Design review of an antibody Fv against a TNase-like protein

The target was a TNase-like domain-containing protein from Alphaproteobacteria, or possibly one domain of it: MCTALFLAIFLSGGPATTTAAVGIDPNRASFGICFGPDRYSCVVDGDTIWFEGRKIRIADINTPEISSPGCAAEERLGQQAKVRLQALLNQGAFSLQSIDRDQDQYGRDLRIITRDGHSLGETLVAEGLAERWQGYRRNWC

The starting Fv, numbered sequentially along its heavy (H:) and light (L:) chains, was: VH: QVQLQESGAGLVKPSETLSLTCGVAGGSMRGGNWSWIRQPPGKGLEWIGEIQDGGNTNYNPSLKSRVTISVDTSKSQFSLKLSSVTAADTAVYYCARLRVTAGSLGIIDYWGQGTLVTVSS VL: DIQMTQSPSILSASVGDRVTITCRASQSISRFLAWYQQKPGKAPTLVIYDATKLQSGVPSRFSGTESGTEFTLTISSLQPDDFATYYCQQNLRNPRTFGQGTKLEIK

Structure prediction before any mutation:
Amino acid sequence: MCTALFLAIFLSGGPATTTAAVGIDPNRASFGICFGPDRYSCVVDGDTIWFEGRKIRIADINTPEISSPGCAAEERLGQQAKVRLQALLNQGAFSLQSIDRDQDQYGRDLRIITRDGHSLGETLVAEGLAERWQGYRRNWC
Amino acid sequence: QVQLQESGAGLVKPSETLSLTCGVAGGSMRGGNWSWIRQPPGKGLEWIGEIQDGGNTNYNPSLKSRVTISVDTSKSQFSLKLSSVTAADTAVYYCARLRVTAGSLGIIDYWGQGTLVTVSS
Amino acid sequence: DIQMTQSPSILSASVGDRVTITCRASQSISRFLAWYQQKPGKAPTLVIYDATKLQSGVPSRFSGTESGTEFTLTISSLQPDDFATYYCQQNLRNPRTFGQGTKLEIK
Repeated sequence: MCTALFLAIFLSGGPATTTAAVGIDPNRASFGICFGPDRYSCVVDGDTIWFEGRKIRIADINTPEISSPGCAAEERLGQQAKVRLQALLNQGAFSLQSIDRDQDQYGRDLRIITRDGHSLGETLVAEGLAERWQGYRRNWC
Repeated sequence: QVQLQESGAGLVKPSETLSLTCGVAGGSMRGGNWSWIRQPPGKGLEWIGEIQDGGNTNYNPSLKSRVTISVDTSKSQFSLKLSSVTAADTAVYYCARLRVTAGSLGIIDYWGQGTLVTVSS
Repeated sequence: DIQMTQSPSILSASVGDRVTITCRASQSISRFLAWYQQKPGKAPTLVIYDATKLQSGVPSRFSGTESGTEFTLTISSLQPDDFATYYCQQNLRNPRTFGQGTKLEIK
């Protein structure tokens, strides 16, 4: 009567393994859009995600604001950047590259997200959805 | 500041595995990318690969099938193994720290002294 | 892979000369370019990072420029300590590639 109980449950939800010997991108997850208080792997906006329960600020870029936009155009670009980042993360495996500063003043992990040695942040920049980090935020309006 | 020192055998036979260790002193390995670079005698520099403090690696595609880089943070060390060596792998091997910042995707700010590894029968 | 092409391969100059070494990337690398100096028998050392920024402790006679995919290293008044081999390196994409080097020799 209870024959389907051993399916995939142990294979899914297992801890993400950091494998030192792999010469390729080791991280993979299914990213949703963040909502609610229980966050594991989800996208907050174009430069902020949760991954495995840790909040990550994508260190090499700034994206247009969604929560406090200066204008409607900024909010629209911010929503596009958010959706695009989700799509990029869900396309395959990626790496989290540490920088010289581990966390920002808000306690977010500072990481550059890469795939095959290429920054996903630079992909957003090339698509007009982000700007390279330069110590201040651009006026998107 | 950070100091890096290579160690390992200076002579390796063809077809065997070249194995080097880099000791890291004067600072934490946290937040760094730990790289191997080589230079054949009288020639230019070649990036072999790097490992992050979390264990993620990136290798030069020209060497990828033969290269393993690993880290042991408890010993403040990282290592290089290069399998199936030939005379073309004779070079000075450098370990290095590659610094990554929000504004820079990596520069080598500390180099080891370098160690010559000769591949000869 | 991004190719980095340096010119010239060998540069002969005298103390006091202004010298310029050029590095060209095969595709856009933005500012992600470093210059290294290497003396015989020694490890390279960082001179310029992010195309134009002087590394701490490097004399102000060294400078870097960026224009499109062309980068230069300039030494405004050559000193005896400056005779060395210089390498550029791009660090936008893996593999991180070096130029083939420019040997700066005493004339």

All structures and outcomes here were predicted by computation, and none was checked by experiment.

Candidate 1 swapped H:threonine 57 to methionine in CDR-H2 and was predicted to be harmless, ranking about level with the starting design, which remained the parent. Threonine had hydrogen-bonded to the backbone of target Gly23, whereas methionine lay against target Thr19. The pose shifted, adding contacts with target Ser95 and Ser98 and losing one with Gly117, so the gains and losses may have cancelled.

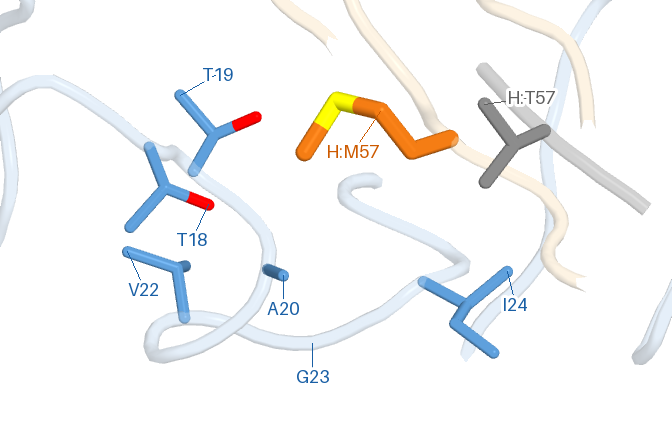
H:threonine 57 to methionine near target Thr19, Gly23 and Ile24, with the old side chain gray, the new one orange and target residues blue. Only one of the repeated predictions is pictured each time, with dashes for its possible hydrogen bonds; only those that persist from model to model count as bonds in the text.

Candidate 2 changed H:glutamine 52 to leucine, also in CDR-H2, and ranked far worse. The glutamine had rested against Gln97 on a target strand, and the variant could not be placed reliably on the target. Leucine is similar in size but branched and nonpolar, which suggests that glutamine's amide or its flexibility mattered here.

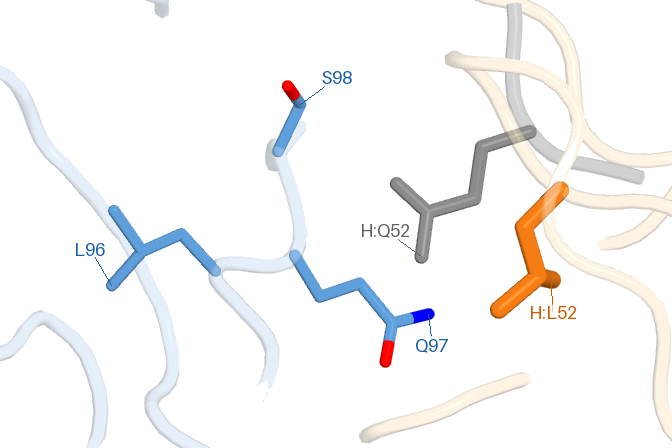
H:glutamine 52 to leucine beside target Leu96, Gln97 and Ser98.

Candidate 3 combined two CDR-H2 swaps, H:glycine 54 to serine and H:asparagine 56 to arginine, and ranked worse than the parent. H:Gly54 had made no consistent target contact, while H:Asn56 had leaned on target Pro26. No dependable pose emerged. Arginine may have been too long, or the loop may have needed glycine's backbone freedom.

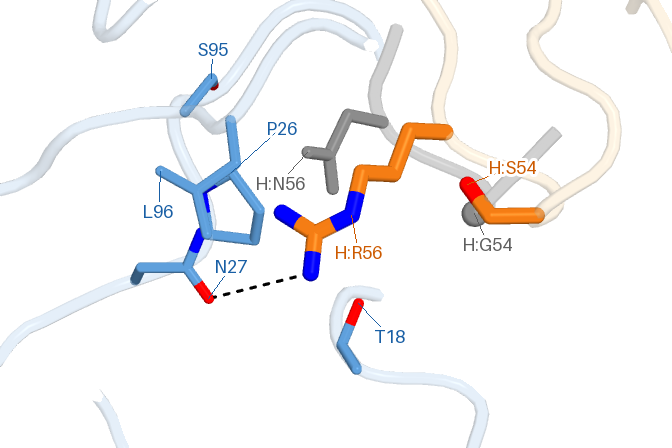
H:glycine 54 to serine and H:asparagine 56 to arginine, with target Pro26, Asn27 and Ser95.

Candidate 4, L:phenylalanine 32 to glycine in CDR-L1, was predicted to be very harmful. The ring had only grazed target Glu122 and Arg132, yet without it the pose became uncertain. Such light contacts hardly explain so large a loss; the ring may also have supported the neighboring binder loops.

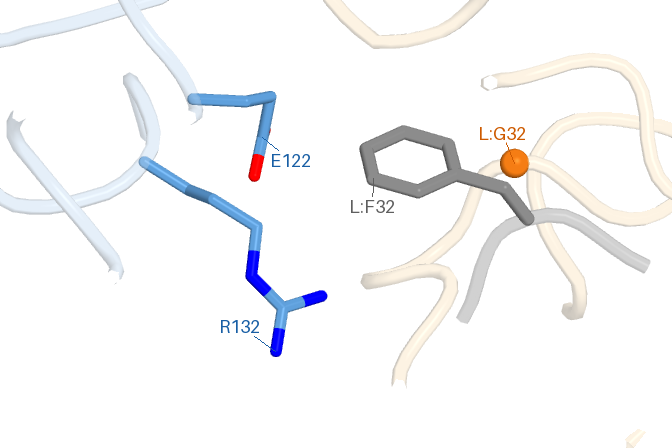
L:phenylalanine 32 to glycine beside target Glu122 and Arg132.

Candidate 5 took H:asparagine 33 to arginine in CDR-H1 and ranked far worse. Asparagine had formed a hydrogen bond with target Gln97, and the variant had no trustworthy placement. A long, charged side chain probably fitted poorly where a short amide already reached its partner.

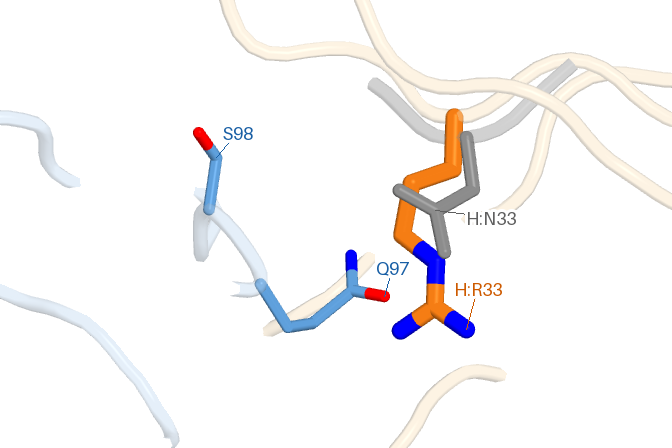
H:asparagine 33 to arginine, laid onto the parent's pose near target Gln97 and Ser98.

Candidate 6 paired H:tyrosine 59 to leucine in CDR-H2 with L:phenylalanine 32 to tyrosine, and the combination was predicted to be helpful. H:Tyr59 had brushed target Ala21 and Gly23, while leucine made no steady contact. L:Tyr32 settled against target Arg132, which phenylalanine had scarcely reached, and L:Arg31 gained a hydrogen bond to the backbone of target Trp133. An aromatic ring with a polar tip plausibly suited this charged patch, although neither swap was tried alone. Both were carried forward in the new parent.

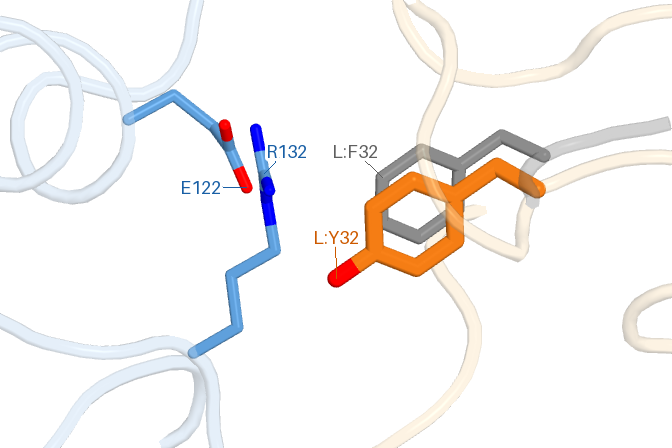
L:phenylalanine 32 to tyrosine beside target Glu122 and Arg132.

Candidate 7, with H:glycine 31 to glutamate in CDR-H1 and L:leucine 92 to valine in CDR-L3, ranked far worse than that parent. The glycine had lightly touched target Ser98 and Ile99, and the leucine had packed against Glu122 on a target helix. With no reliable pose, the cause stayed open: glutamate may have crowded the target, or valine may have fallen short of the helix.

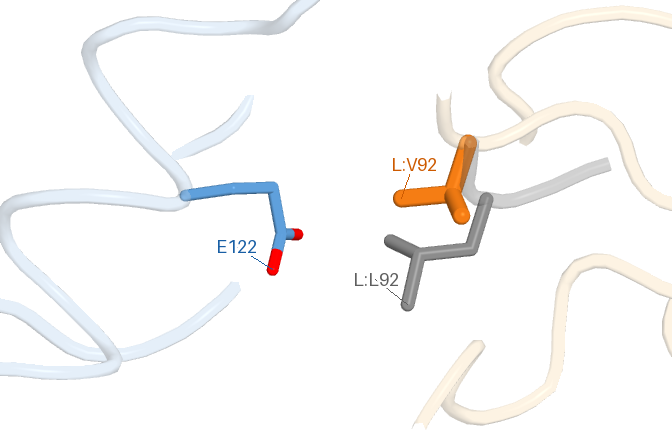
L:leucine 92 to valine beside target Glu122.

Candidate 8 joined H:asparagine 33 to arginine with H:threonine 101 to tryptophan in CDR-H3 and was predicted to be strongly harmful. In a shifted pose, arginine packed against and hydrogen-bonded to target Gln97, which asparagine only skimmed in this parent. Tryptophan, however, traded threonine's packing on target Asp100 for a glancing contact with Ile99, and H:Ala102 lost target Ala59. The arginine had already ranked poorly alone, so the loss could not be pinned on tryptophan.

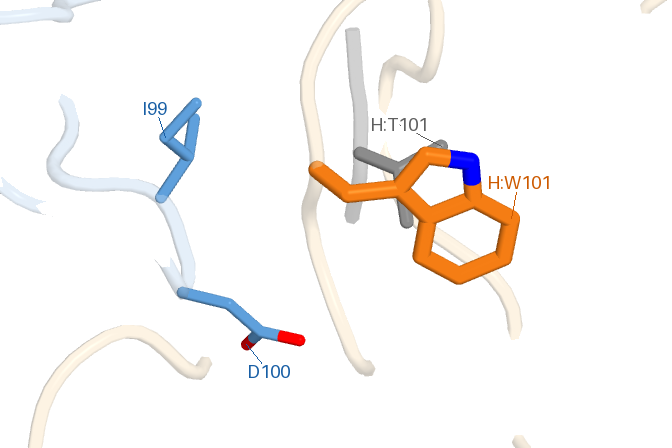
H:threonine 101 to tryptophan beside target Ile99 and Asp100.

Candidate 9 changed L:arginine 93 to aspartate and L:asparagine 94 to arginine, both in CDR-L3, and ranked about the same as the parent. Aspartate kept the hydrogen bond and packing with target His118 despite the reversed charge. L:Asn94 had made only faint contact with target Asp116 and Gly117, whereas arginine lay against Gly117 and hydrogen-bonded to its backbone and to target Gln97. The pose shifted, and H:Val100 moved from target Gln97 to Ile99. The added bonds brought no net benefit, and neither swap was kept.

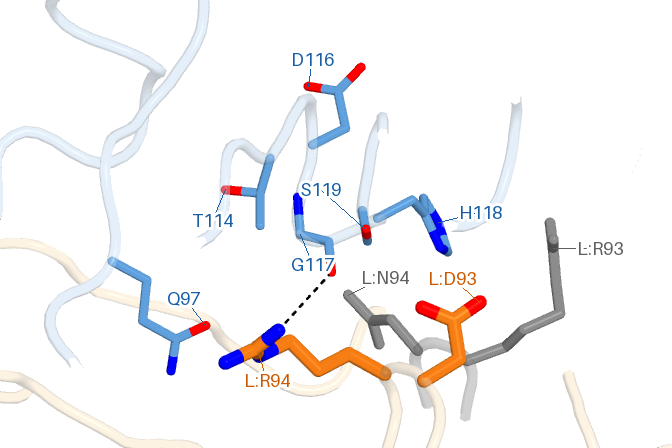
L:arginine 93 to aspartate and L:asparagine 94 to arginine, with target Gln97, Gly117 and His118.

Candidate 10 swapped H:alanine 102 to isoleucine in CDR-H3 and ranked far worse. Alanine had nestled against target Ala59 and Trp133, and the variant found no convincing pose. The site probably had room for a methyl group but not for a larger, branched side chain.

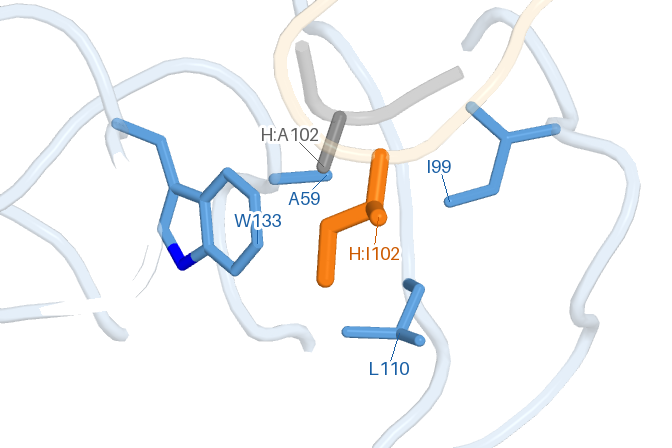
H:alanine 102 to isoleucine among target Ala59, Ile99, Leu110 and Trp133.

In candidate 11, H:glycine 31 to serine and L:serine 30 to glycine, in the first CDR of each chain, were together predicted to be harmless. H:Ser31 still just reached target Ile99. L:Gly30 loosened the packing that serine had made with target Arg132, while H:Leu105 picked up target Asp60, perhaps in compensation. The parent was unchanged.

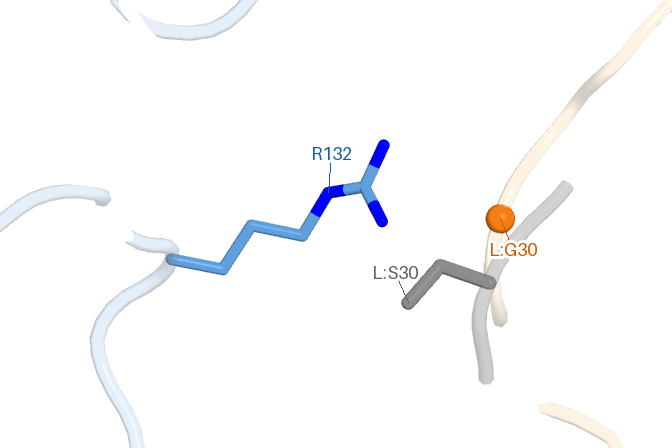
L:serine 30 to glycine beside target Arg132.

Candidate 12 carried H:threonine 101 to isoleucine and L:arginine 93 to asparagine and ranked far worse. In the parent, threonine sat against target Asp100, and arginine packed and hydrogen-bonded with target His118. The variant's pose was too uncertain to interpret. Since L:93 had accepted aspartate in another pairing, losing threonine's hydroxyl beside an acidic residue seemed the likelier cause, though it was not isolated.

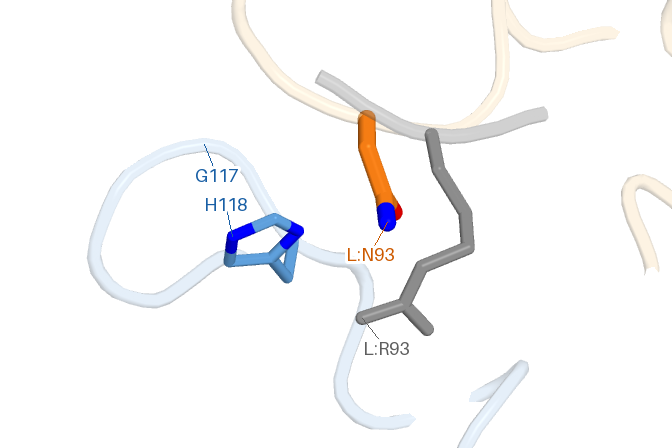
L:arginine 93 to asparagine beside target Gly117 and His118.

Candidate 13, H:asparagine 56 to serine, ranked better and became the parent. Asparagine had by then been only loosely touching target Pro26 and Leu96. Serine packed against Pro26 and hydrogen-bonded to target Ser95, while H:Gln52 gained hydrogen bonds to the backbone of target Leu96 and Ser98. The shorter polar side chain probably let CDR-H2 sit closer, consistent with the poorer rank of the pair that put arginine here.

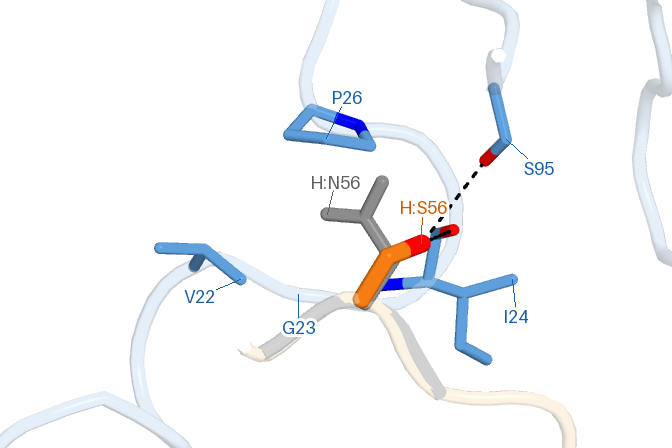
H:asparagine 56 to serine near target Pro26 and Ser95, with the old binder laid onto the new pose.

Candidate 14 combined H:alanine 102 to isoleucine with L:serine 30 to threonine and was predicted to be very harmful. Isoleucine touched target Asp60 as well as Ala59 and Trp133, and threonine kept serine's packing on target Arg132 but lost its hydrogen bond. The pose shifted, gaining contacts with target Ile24 and Ile112. It also broke the backbone hydrogen bond from H:Val100 to target Asp100 and the contacts of H:Gln52 with target Gln97 and Ser98. Given candidate 10, bulk at H:102 had probably displaced the binder.

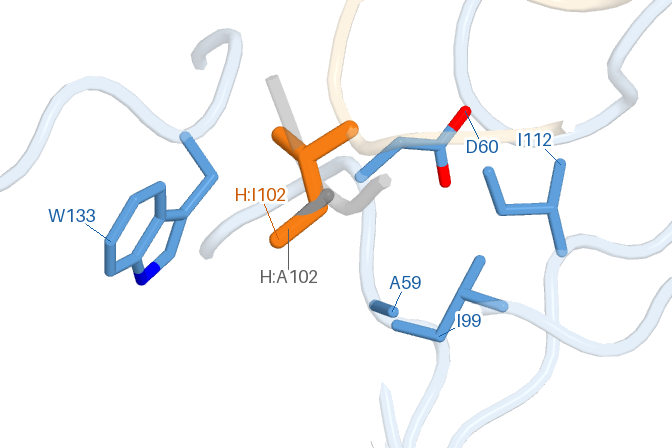
H:alanine 102 to isoleucine among target Ala59, Asp60, Ile112 and Trp133.

Candidate 15 changed H:valine 100 to phenylalanine in CDR-H3 and L:asparagine 94 to threonine, and it ranked far better. Valine had packed against target Gln97; phenylalanine spanned Gln97 and Ile99 while keeping the backbone bond to Asp100. L:Thr94 retained the packing on target Gly117 and added a backbone hydrogen bond to it. As the pose shifted, H:Thr57 bonded to the backbone of target Ile24 and H:Leu59 met target Val22, although H:Gln52 lost its bonds to the target backbone and H:Ala102 left target Ala59. Broader packing and new backbone pairing may both have contributed, and both swaps passed into the new parent.

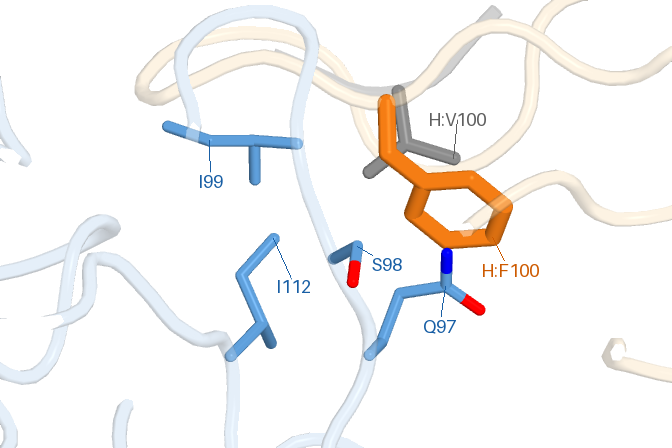
H:valine 100 to phenylalanine beside target Gln97, Ile99 and Ile112.

Candidate 16, with H:threonine 57 to methionine and H:phenylalanine 100 to asparagine, ranked far worse. Methionine kept the backbone pairing with target Ile24 but replaced threonine's side-chain hydrogen bond with packing. Asparagine still contacted target Ile99 and Asp100 and bonded to the backbone of Ser98, yet no longer covered Gln97. H:Ser56 exchanged target Pro26 and Ser95 for Gln97, and H:Thr101 lost target Asp100. Removing the ring was the likelier cause, although methionine had been harmless only in an earlier parent with a different pose.

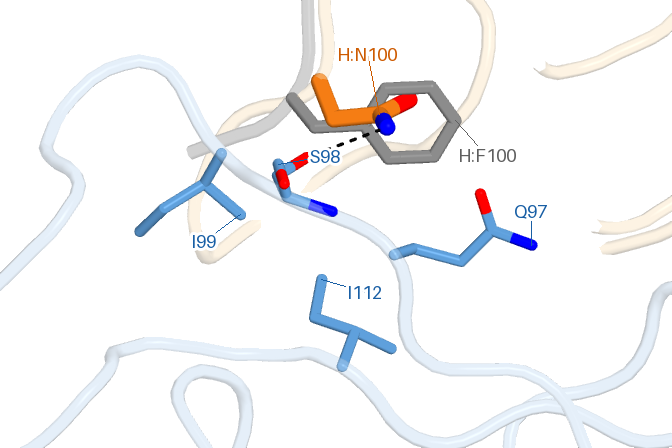
H:phenylalanine 100 to asparagine beside target Gln97, Ser98 and Ile99.

Candidate 15 was the best design overall, ranking far better than the start with a confidently predicted interface. It carried H:Ser56, H:Leu59, H:Phe100, L:Tyr32 and L:Thr94, and its sequence was: VH: QVQLQESGAGLVKPSETLSLTCGVAGGSMRGGNWSWIRQPPGKGLEWIGEIQDGGSTNLNPSLKSRVTISVDTSKSQFSLKLSSVTAADTAVYYCARLRFTAGSLGIIDYWGQGTLVTVSS VL: DIQMTQSPSILSASVGDRVTITCRASQSISRYLAWYQQKPGKAPTLVIYDATKLQSGVPSRFSGTESGTEFTLTISSLQPDDFATYYCQQNLRTPRTFGQGTKLEIK

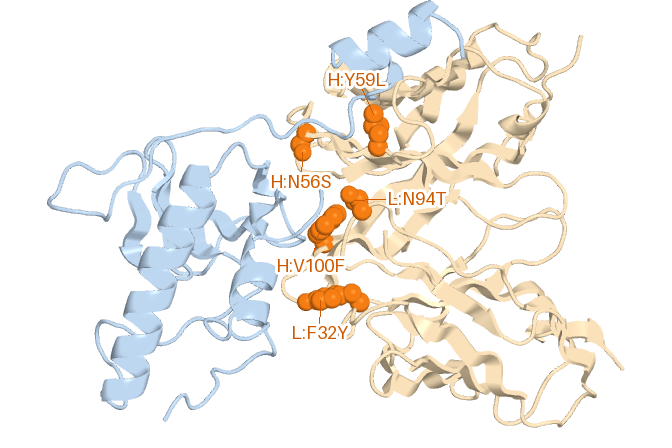
The whole final complex, with the target pale blue, the binder pale orange and side chains that differ from the start as orange spheres.

The predictions favored a binder centered on target Gln97 through Asp100. The amides of H:Asn33 and H:Gln52 hydrogen-bonded to Gln97, an aromatic ring at H:100 covered Gln97 and Ile99, and the small, polar H:Thr101 met Asp100. Nearby, alanine suited H:102 against target Trp133, and H:Leu105 packed on target Ile112. In CDR-H2, a short polar residue was favored at H:56 beside target Pro26 and Ser95, with the backbones of H:57 and H:59 pairing with target Ile24 and Val22.

On the light chain, the favored arrangement put tyrosine at L:32 against target Glu122 and Arg132, leucine at L:92 against Glu122, a hydrogen-bonding partner for target His118 at L:93, and threonine at L:94 on target Gly117, though these preferences came from paired swaps. The predictions argued most clearly against arginine at H:33, leucine at H:52, isoleucine at H:102 and glycine at L:32, and more tentatively against larger hydrophobic residues at H:101 or losing the ring at H:100.